# Antibody Fv designs against the toxin RelE

The target was the addiction module toxin RelE from Mucilaginibacter.

Target sequence: MYRLVVLKSAAEDIKESAKWYEEQKEGLGKRFKSQVLHKLNNVQRNPLLYAVKFSEQFRFAQVDVFPFLIVFEIVGDEVRVNSVFHTSRNPSRF

Starting Fv, with heavy (HC) and light (LC) chains each numbered sequentially: VH: QVQLVQSGAEVRKPGASVKVSCKASGDTFNTYEISWVRQAPGQGLEWMGSIVVFIDTTAYAQKFQGRVTITADESTSTAYMELSSLRSEDTAIYYCARAGVFTKAGSSWGKGTLVTVSS VL: DIQMTQSPSTLSASIGDRVTITCRASEGVSTDLAWYQQKPGKAPKLLIYKASTLQSGAPSRFSGSGSGTDFTLTISSLQPDDFATYYCQQTYTDRLTFGGGTKLEIK

A model of the two together, with the target as the first chain:
């Protein structure tokens, strides 16, 4: 069983995007957080289902409903979440 | 191995507030859900609420909605529970517990904080 | 909020007995149910989560079963250390609820 580690940068990404969605519509930020949590559960359980996509170390998981990617890596028995960003943004920021 | 260290016993008058702290050891504090559970003398366990730390999302039992506030400070690895408008029935031991974000079951518990409400 | 009803409220048993404690939810909670043991003056200790998964460090004589509304905690052969109060808790909704507890006493 892998241990989930959400780096500060990823936690800030989630909170910032959730705040933006909540400003657009009451409850939308909550829905965004829920979908991120659901995907993180899947990643923690089966992180190897997500192929390495960048720099021979980073894997991507698509957040359901919302156009966001979870960027993570596997380090030993840890799933380390580095960022959560909008799919139209330049991936090189991570 | 996570240890949860709670603040010391409190005595309060009816109508006052109390704030109990729960300090966790370790670098992964933000990946936890911290739950608050109380137990009045001779009574069962009563869930009050929780916080999922890294997304700052709280949930509260209906009974306590409006009287309880749960917060967390990642820089100090400390969660807080504040209960307002205290009554004698609020006399209880207050526990914090670490739960997995996905399982929600309390796998590690603090030793409890006795809060006594008396006139 | 979901009500959790435990039975019996008190149970007397002898060392070596097979002991069964039940928990019923007022509505379906899938397998999202935990069991705790509590001794006087001590914090609760997690035994079982997700209805049937044994917590690391919990004795293998404890087992859990059930889904939906009806759940069972079983102790296969009662030991002296097992005399305690047992609580179930649904972990299905955002507003968690405990059962009323079952006190297990020596006969």
């Amino acid at each position: 069983m892998y241990r989930l580690v959400v780096l500060k940068s990823a936690a800030e990404d989630i909170k910032e995007s959730a705040k933006w969605y909540e400003e657009q519509k009451e409850g939308l930020g909550k829905r965004f957080k829920s979908q991120v949590l659901h995907k993180l559960n899947n990643v923690q359980r089966n992180p190897l289902l997500y192929a390495v996509k960048f720099s021979e170390q980073f894997r991507f998981a698509q957040v359901d409903v919302f156009p966001f990617l979870i960027v993570f890596e596997i380090v030993g028995d840890e799933v380390r979440v580095n960022s959560v960003f909008h799919t139209s943004r330049n991936p090189s920021r991570f | 191995q996570v240890q949860l260290v709670q603040s010391g016993a409190e005595v309060r008058k009816p109508g006052a507030s109390v704030k109990v702290s729960c300090k966790a050891s370790g670098d992964t504090f933000n990946t936890y859900e911290i739950s608050w559970v109380r137990q009045a003398p001779g009574q069962g366990l009563e869930w009050m609420g929780s916080i999922v730390v890294f997304i700052d999302t709280t949930a509260y039992a209906q009974k306590f909605q409006g009287r309880v506030t749960i917060t967390a400070d990642e820089s100090t690895s400390t969660a807080y529970m504040e209960l307002s408008s205290l009554r004698s029935e609020d006399t209880a031991i207050y526990y914090c517990a670490r739960a997995g974000v996905f399982t929600k079951a309390g796998s590690s518990w603090g030793k409890g904080t006795l809060v006594t409400v008396s006139s | 909020d979901i009500q959790m009803t435990q039975s019996p409220s008190t149970l007397s048993a002898s060392i070596g007995d097979r002991v069964t404690i039940t928990c019923r939810a007022s509505e379906g909670v899938s397998t999202d149910l935990a069991w705790y043991q509590q001794k006087p003056g001590k914090a609760p200790k997690l035994l079982i989560y997700k209805a049937s998964t044994l917590q690391s460090g919990a004795p293998s004589r404890f087992s859990g079963s059930g889904s939906g509304t009806d759940f069972t905690l079983t102790i296969s052969s009662l030991q002296p250390d097992d005399f305690a109060t047992y609580y179930c808790q649904q972990t299905y909704t955002d507003r968690l609820t405990f059962g009323g507890g079952t006190k297990l006493e020596i006969k």

All structures were computed, and every gain, loss or preservation of binding was a prediction rather than a measurement.

## The helical face under CDR-H2 and CDR-H3

The first mutant carried HC T57→W/F102→M. In CDR-H2, T57 had only grazed target K33, while F102 in CDR-H3 had rested against target L4, L40, N41 and Q44. Predicted recognition of the target was poorer than in the starting design. The pose shifted: W57 lay against target K33 and L37 and hydrogen-bonded to S34, and M102 met target M1, N41 and R45. CDR-H2 gained further contacts, but HC N30 lost its hydrogen bond to the backbone of target V6. Leaving the original seat may have cost more than it gained, though neither edit could be singled out.

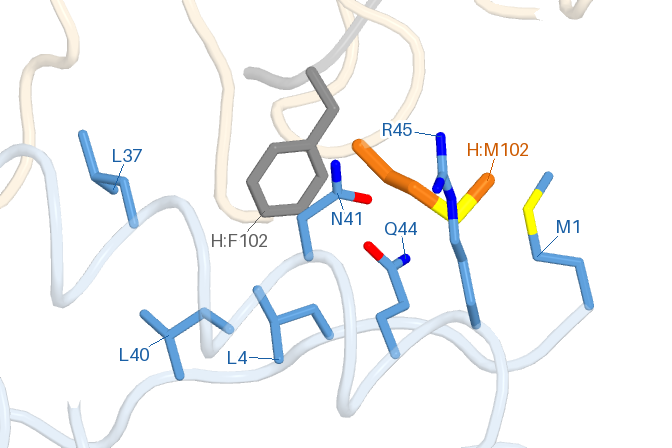
HC F102→M near target L4, L40, N41 and R45, with the old side chain in gray, the new one in orange and target residues in blue. Dashes in these pictures mark polar contacts in a single prediction; only those that persist from model to model count as bonds in the text.

HC F54→Y added a hydroxyl to a CDR-H2 ring that sat among target V6, I14, L37 and L40. Grafting it onto the starting design was predicted to loosen its grip greatly, and no reliable pose emerged. This hydrophobic patch probably had neither room nor a hydrogen-bonding partner for the hydroxyl.

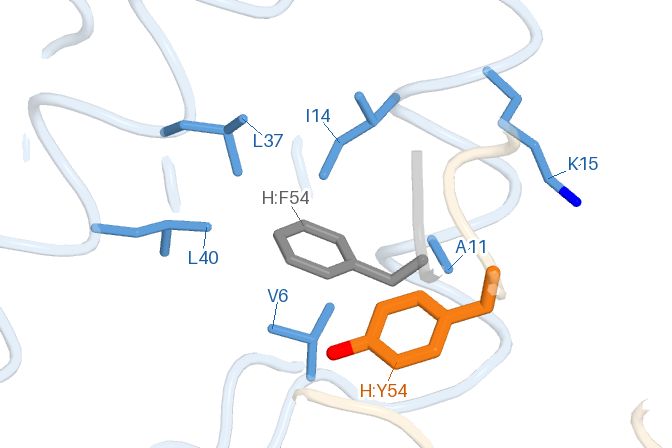
HC F54→Y with target V6, I14, L37 and L40.

HC F54→G/I55→W removed that ring and enlarged its neighbour, which had contacted target I14, K33 and L37 and made a backbone hydrogen bond to K33. The modelled grip loosened sharply, and the Fv could not be placed with confidence. Glycine may have left a cavity, tryptophan may have crowded the helices, or both.

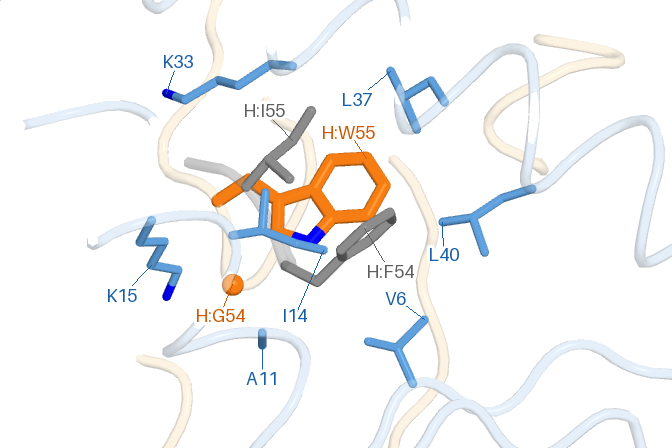
HC F54→G/I55→W laid onto the earlier pose, beside target V6, I14, K33 and L37.

## The strand contact and the rim of the site

HC T31→I altered a CDR-H1 residue lying against target V5 and V6. Predicted recognition improved, and this mutant became the best design so far. I31 contacted the target strand residues L4 and V6, and HC I55 reached target K15, although HC F54 drew away from target I14 and L40. Isoleucine keeps the β-branch of threonine but is wholly nonpolar, which probably suited the aliphatic strand.

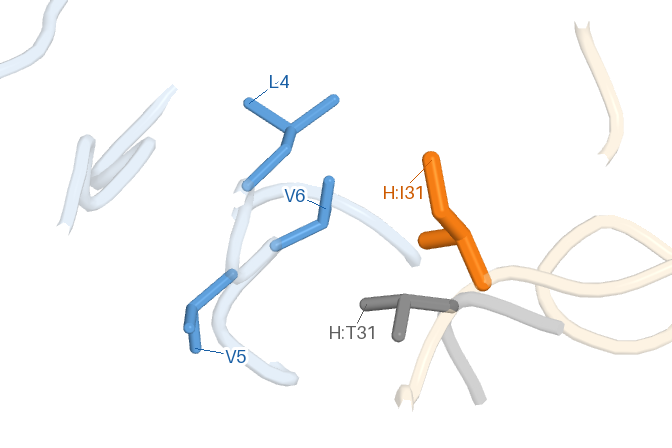
HC T31→I against target L4, V5 and V6.

HC T57→D placed an acid where threonine had brushed target K33. Grafting it onto the best design so far left the predicted grip about the same, and it was not retained. D57 formed a salt bridge with target K30 and leaned on K33, to which HC D56 gained a backbone hydrogen bond. The cost of stripping water from the charges may have offset these gains in this setting.

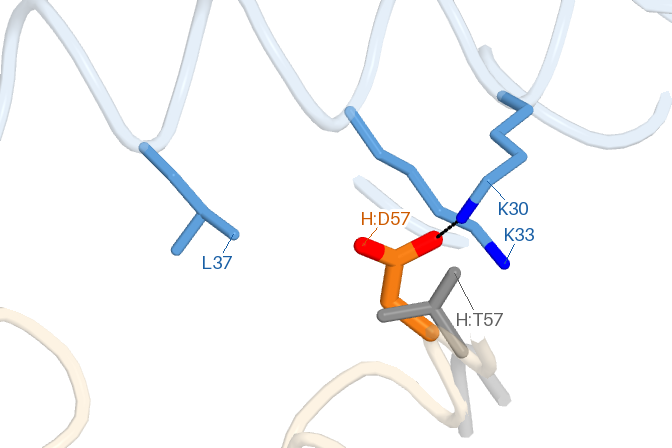
HC T57→D near target K30 and K33.

HC F102→W enlarged the ring resting on target L4, L40 and N41. The computed grip weakened greatly, with no dependable pose. The indole was probably too large or wrongly shaped for the space between strand and helix.

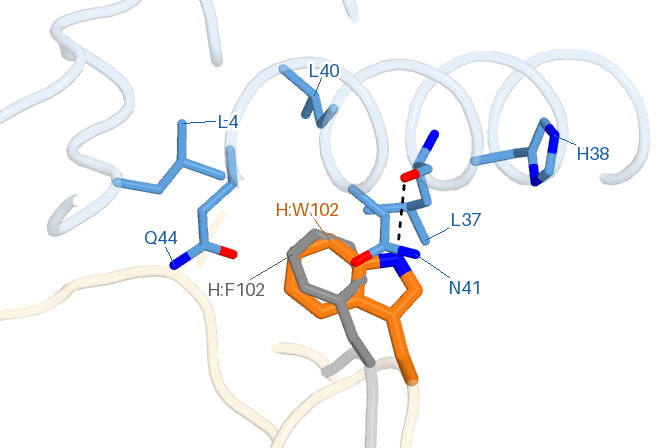
HC F102→W among target L4, L40 and N41.

HC N30→I replaced a CDR-H1 residue that, in the best design so far, only skimmed target L4 and V5. Predicted recognition was far poorer. I30 made just a glancing contact with target L4, so the contacts explained little. Asparagine had bonded to the backbone of target V6 in the starting model, and losing that capacity, or disturbing the loop, may have mattered.

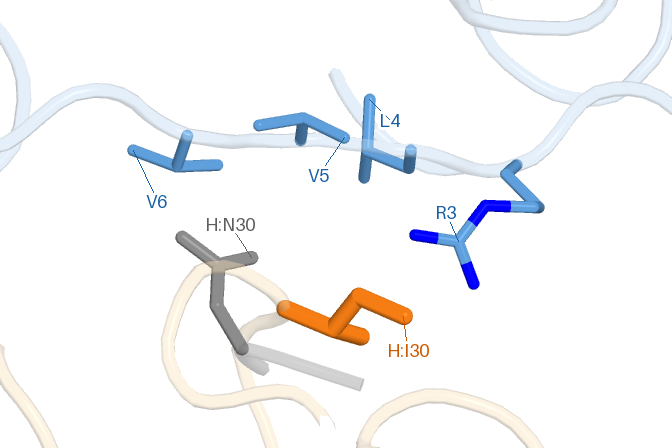
HC N30→I beside target R3, L4, V5 and V6.

HC D56→R reversed a CDR-H2 charge lying loosely against target K15 and K33. Adding it to the best design so far was predicted to loosen the grip severely, and the model settled on no trustworthy pose. Repulsion between the arginine and those lysines was a plausible cause.

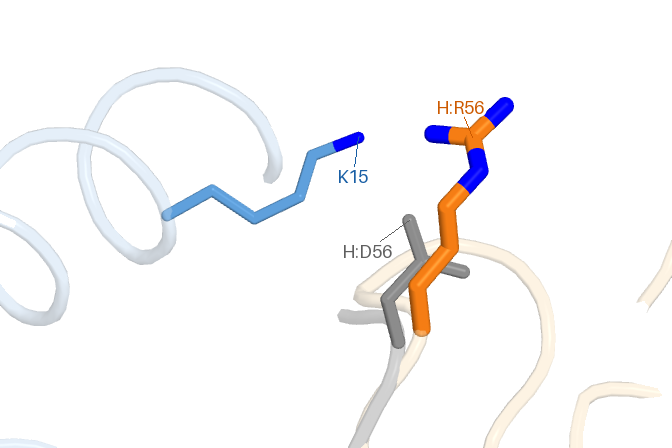
HC D56→R laid onto the earlier pose, near target K15.

HC F29→S/A59→T changed a CDR-H1 residue that grazed target R3 and a CDR-H2 residue with no lasting target contact. The predicted grip tightened, and both edits were carried forward in the best design so far. T59 hydrogen-bonded to target K30 and S29 lightly touched target L4, while HC I55 lost its contact with target K15. The new hydrogen bond may have helped, but so might a change in the shape of CDR-H1, and the edits were not separated.

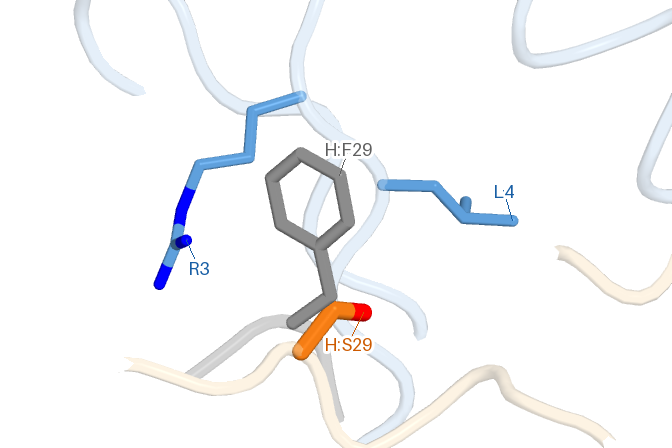
HC F29→S beside target R3 and L4.

## Neighbouring positions in the heavy-chain loops

HC T58→F/F102→Y put a ring on a CDR-H2 position that just reached target K30, and a hydroxyl on the ring facing target L4, L40 and N41. Predicted recognition was far poorer than in the best design so far, and no convincing pose was found. Extra bulk at 102 may have been unwelcome, as with tryptophan, but F58 could equally have been responsible.

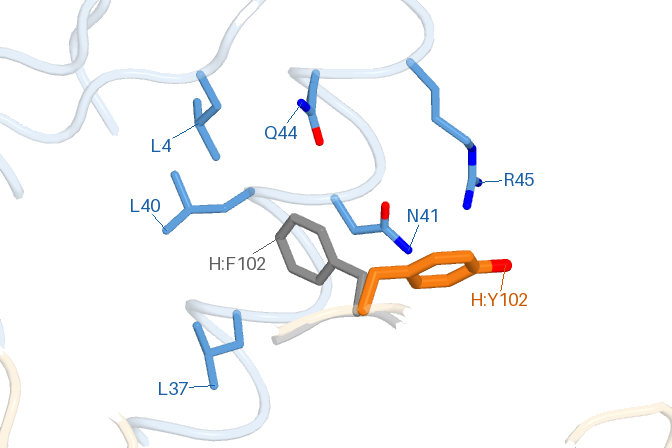
HC F102→Y laid onto the earlier pose, near target L4, L40 and N41.

HC I31→T/V101→L restored threonine where isoleucine had contacted target V6, and lengthened a CDR-H3 residue that had no stable contact. Grafting the pair onto the best design so far loosened its predicted grip. T31 still met target V6 and hydrogen-bonded to the backbone of L4, and L101 reached target L37. Since isoleucine alone had earlier outperformed threonine, the reversion probably contributed; the effect of L101 remained unknown.

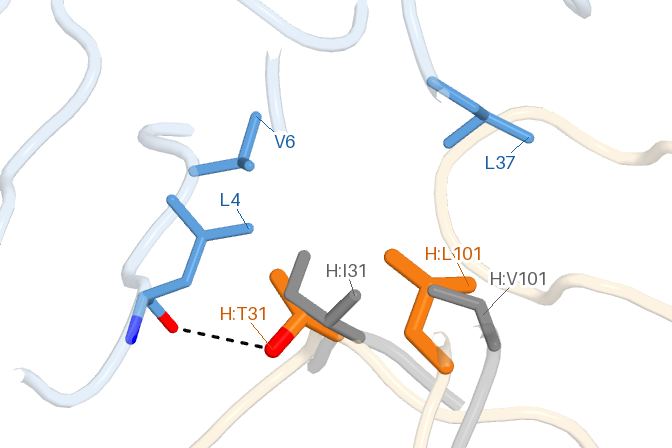
HC I31→T/V101→L with target L4, V6 and L37.

HC S29→T/D56→N modified two residues in slight contact with the target, S29 at L4 and D56 at K15 and K33. The modelled grip loosened greatly. T29 grazed target R3 and L4, N56 stayed near the same lysines, and framework residue HC E74 gained a salt bridge with target K15. These contacts did not account for the loss. Removal of the negative charge at 56, shared with the arginine mutant, was one possible reason, though T29 could not be excluded.

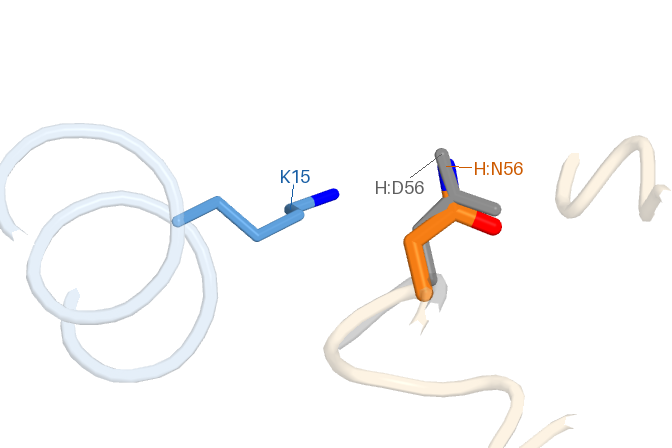
HC D56→N near target K15.

HC I55→V/T57→E shortened the residue lying on target I14, K33 and L37 and replaced a threonine that by then hydrogen-bonded to target K33. Predicted recognition was poorer than in the best design so far. E57 formed salt bridges with target K30 and K33. V55 kept target I14 and K33, including the backbone hydrogen bond, but no longer reached L37. The lost hydrophobic contact may have outweighed the added charge pairing, although neither edit was tested alone.

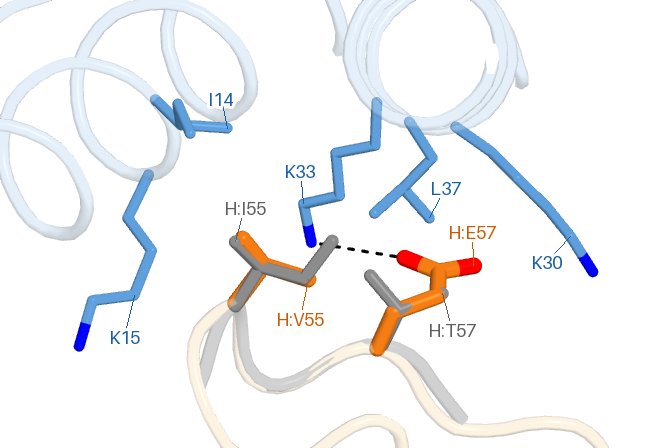
HC I55→V/T57→E with target I14, K30, K33 and L37.

## The leucine patch and adjacent lysines

HC I55→Q/F102→L made the contact with target I14, K33 and L37 polar, and removed the ring from target L4, L40 and N41. Grafting these edits onto the best design so far was predicted to weaken its grip greatly, leaving the pose unresolved. Either could have undermined the hydrophobic core.

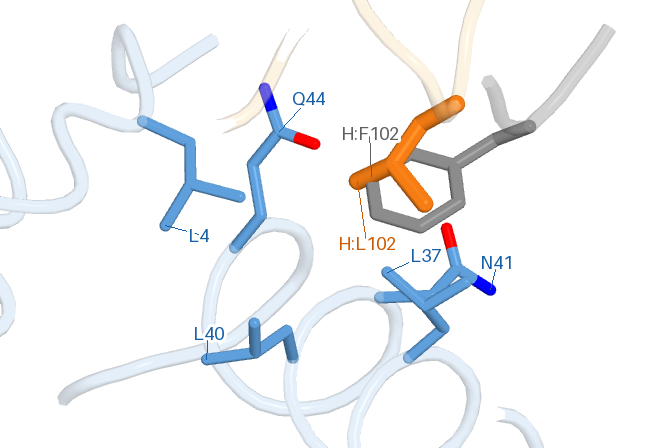
HC F102→L near target L4, L37, L40 and N41.

HC F102→L was then made alone, again replacing the ring on target L4, L40 and N41. The predicted grip loosened sharply, so this edit was sufficient for a large loss. L102 contacted target H38 and N41 but neither L4 nor L40. LC D94 gained a salt bridge with target K30, while HC I55 lost its backbone hydrogen bond to target K33. Leucine apparently could not span strand and helix as the ring had.

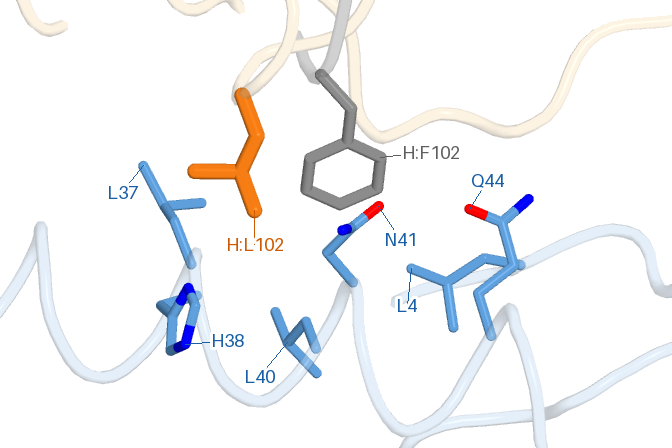
HC F102→L with target L4, H38, L40 and N41.

HC F102→I offered a β-branched side chain to the same target residues, L4, L40 and N41. Predicted recognition was far poorer than in the best design so far. I102 lay on target L37, H38 and N41, and HC I31 moved from target V6 to L40. HC V101 reached target L37 and LC D94 reached target K30, but HC I55 again lost its backbone hydrogen bond. The rearrangement suggested that the shape of phenylalanine, beyond its hydrophobicity, held the Fv in register.

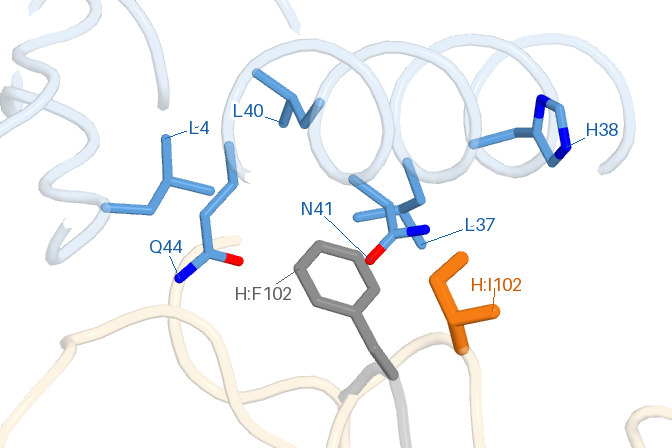
HC F102→I among target L4, L37, H38, L40 and N41.

HC T57→D was revisited with S29 and T59 present, replacing the threonine hydrogen-bonded to target K33. Grafting it onto the best design so far improved the predicted grip, and it was kept. D57 again formed a salt bridge with target K30 and leaned on K33, and HC V52 gained contact with target L37. Its own contacts matched those of the earlier, neutral attempt, so the benefit seemed to depend on context, perhaps on T59 helping to position target K30.

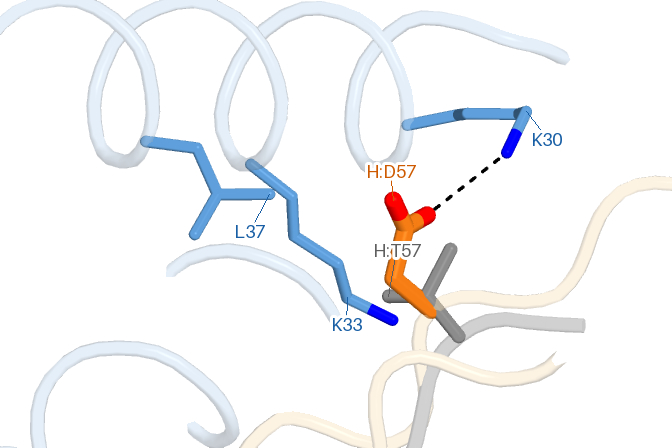
HC T57→D with target K30, K33 and L37.

## What the target wanted from a binder

The best design overall carried HC F29→S/T31→I/T57→D/A59→T. It was predicted to bind far better than the starting Fv, with a confidently modelled interface.

Final sequence: VH: QVQLVQSGAEVRKPGASVKVSCKASGDTSNIYEISWVRQAPGQGLEWMGSIVVFIDDTTYAQKFQGRVTITADESTSTAYMELSSLRSEDTAIYYCARAGVFTKAGSSWGKGTLVTVSS VL: DIQMTQSPSTLSASIGDRVTITCRASEGVSTDLAWYQQKPGKAPKLLIYKASTLQSGAPSRFSGSGSGTDFTLTISSLQPDDFATYYCQQTYTDRLTFGGGTKLEIK

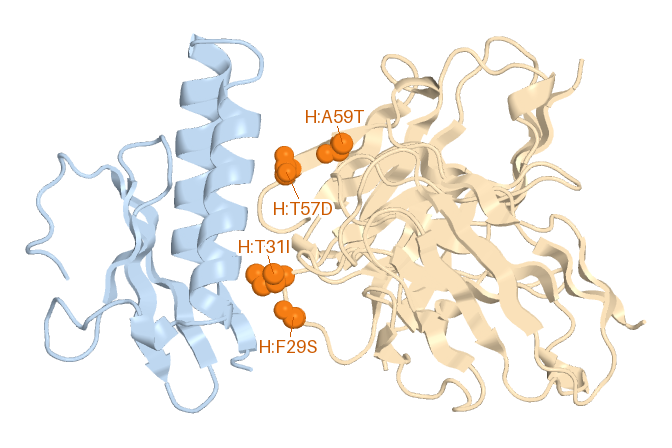
The whole final complex, with the target in pale blue, the binder in pale orange and the side chains that differ from the start as orange spheres.

The predictions favored a closely fitted hydrophobic core. HC F54 covered target V6 and L37, and HC F102 joined target L4 to L40 and N41; no replacement tried at either position did as well as phenylalanine. HC I55 lay on target I14, K33 and L37, supported by HC V52 on L37. Along the target strand, the models preferred nonpolar isoleucine at HC 31 and asparagine at HC 30, which hydrogen-bonded to the backbone of target V6.

Around target K30 and K33, the predictions favored acidic and small polar residues. HC D57 paired with K30, HC T59 hydrogen-bonded to it, and backbone hydrogen bonds linked HC I55 and D56 to K33 and HC T58 to K30. The aspartate at 57 helped only once S29 and T59 were in place.

The clearest edits to avoid were a hydroxyl on HC F54, tryptophan or an aliphatic residue at HC 102, isoleucine at HC 30 and arginine at HC 56. Changing HC I55, neutralizing HC D56 and enlarging HC T58 were also disfavored, but only in combination with other edits. New salt bridges at the rim did not rescue predicted binding in mutants whose core contacts had been lost.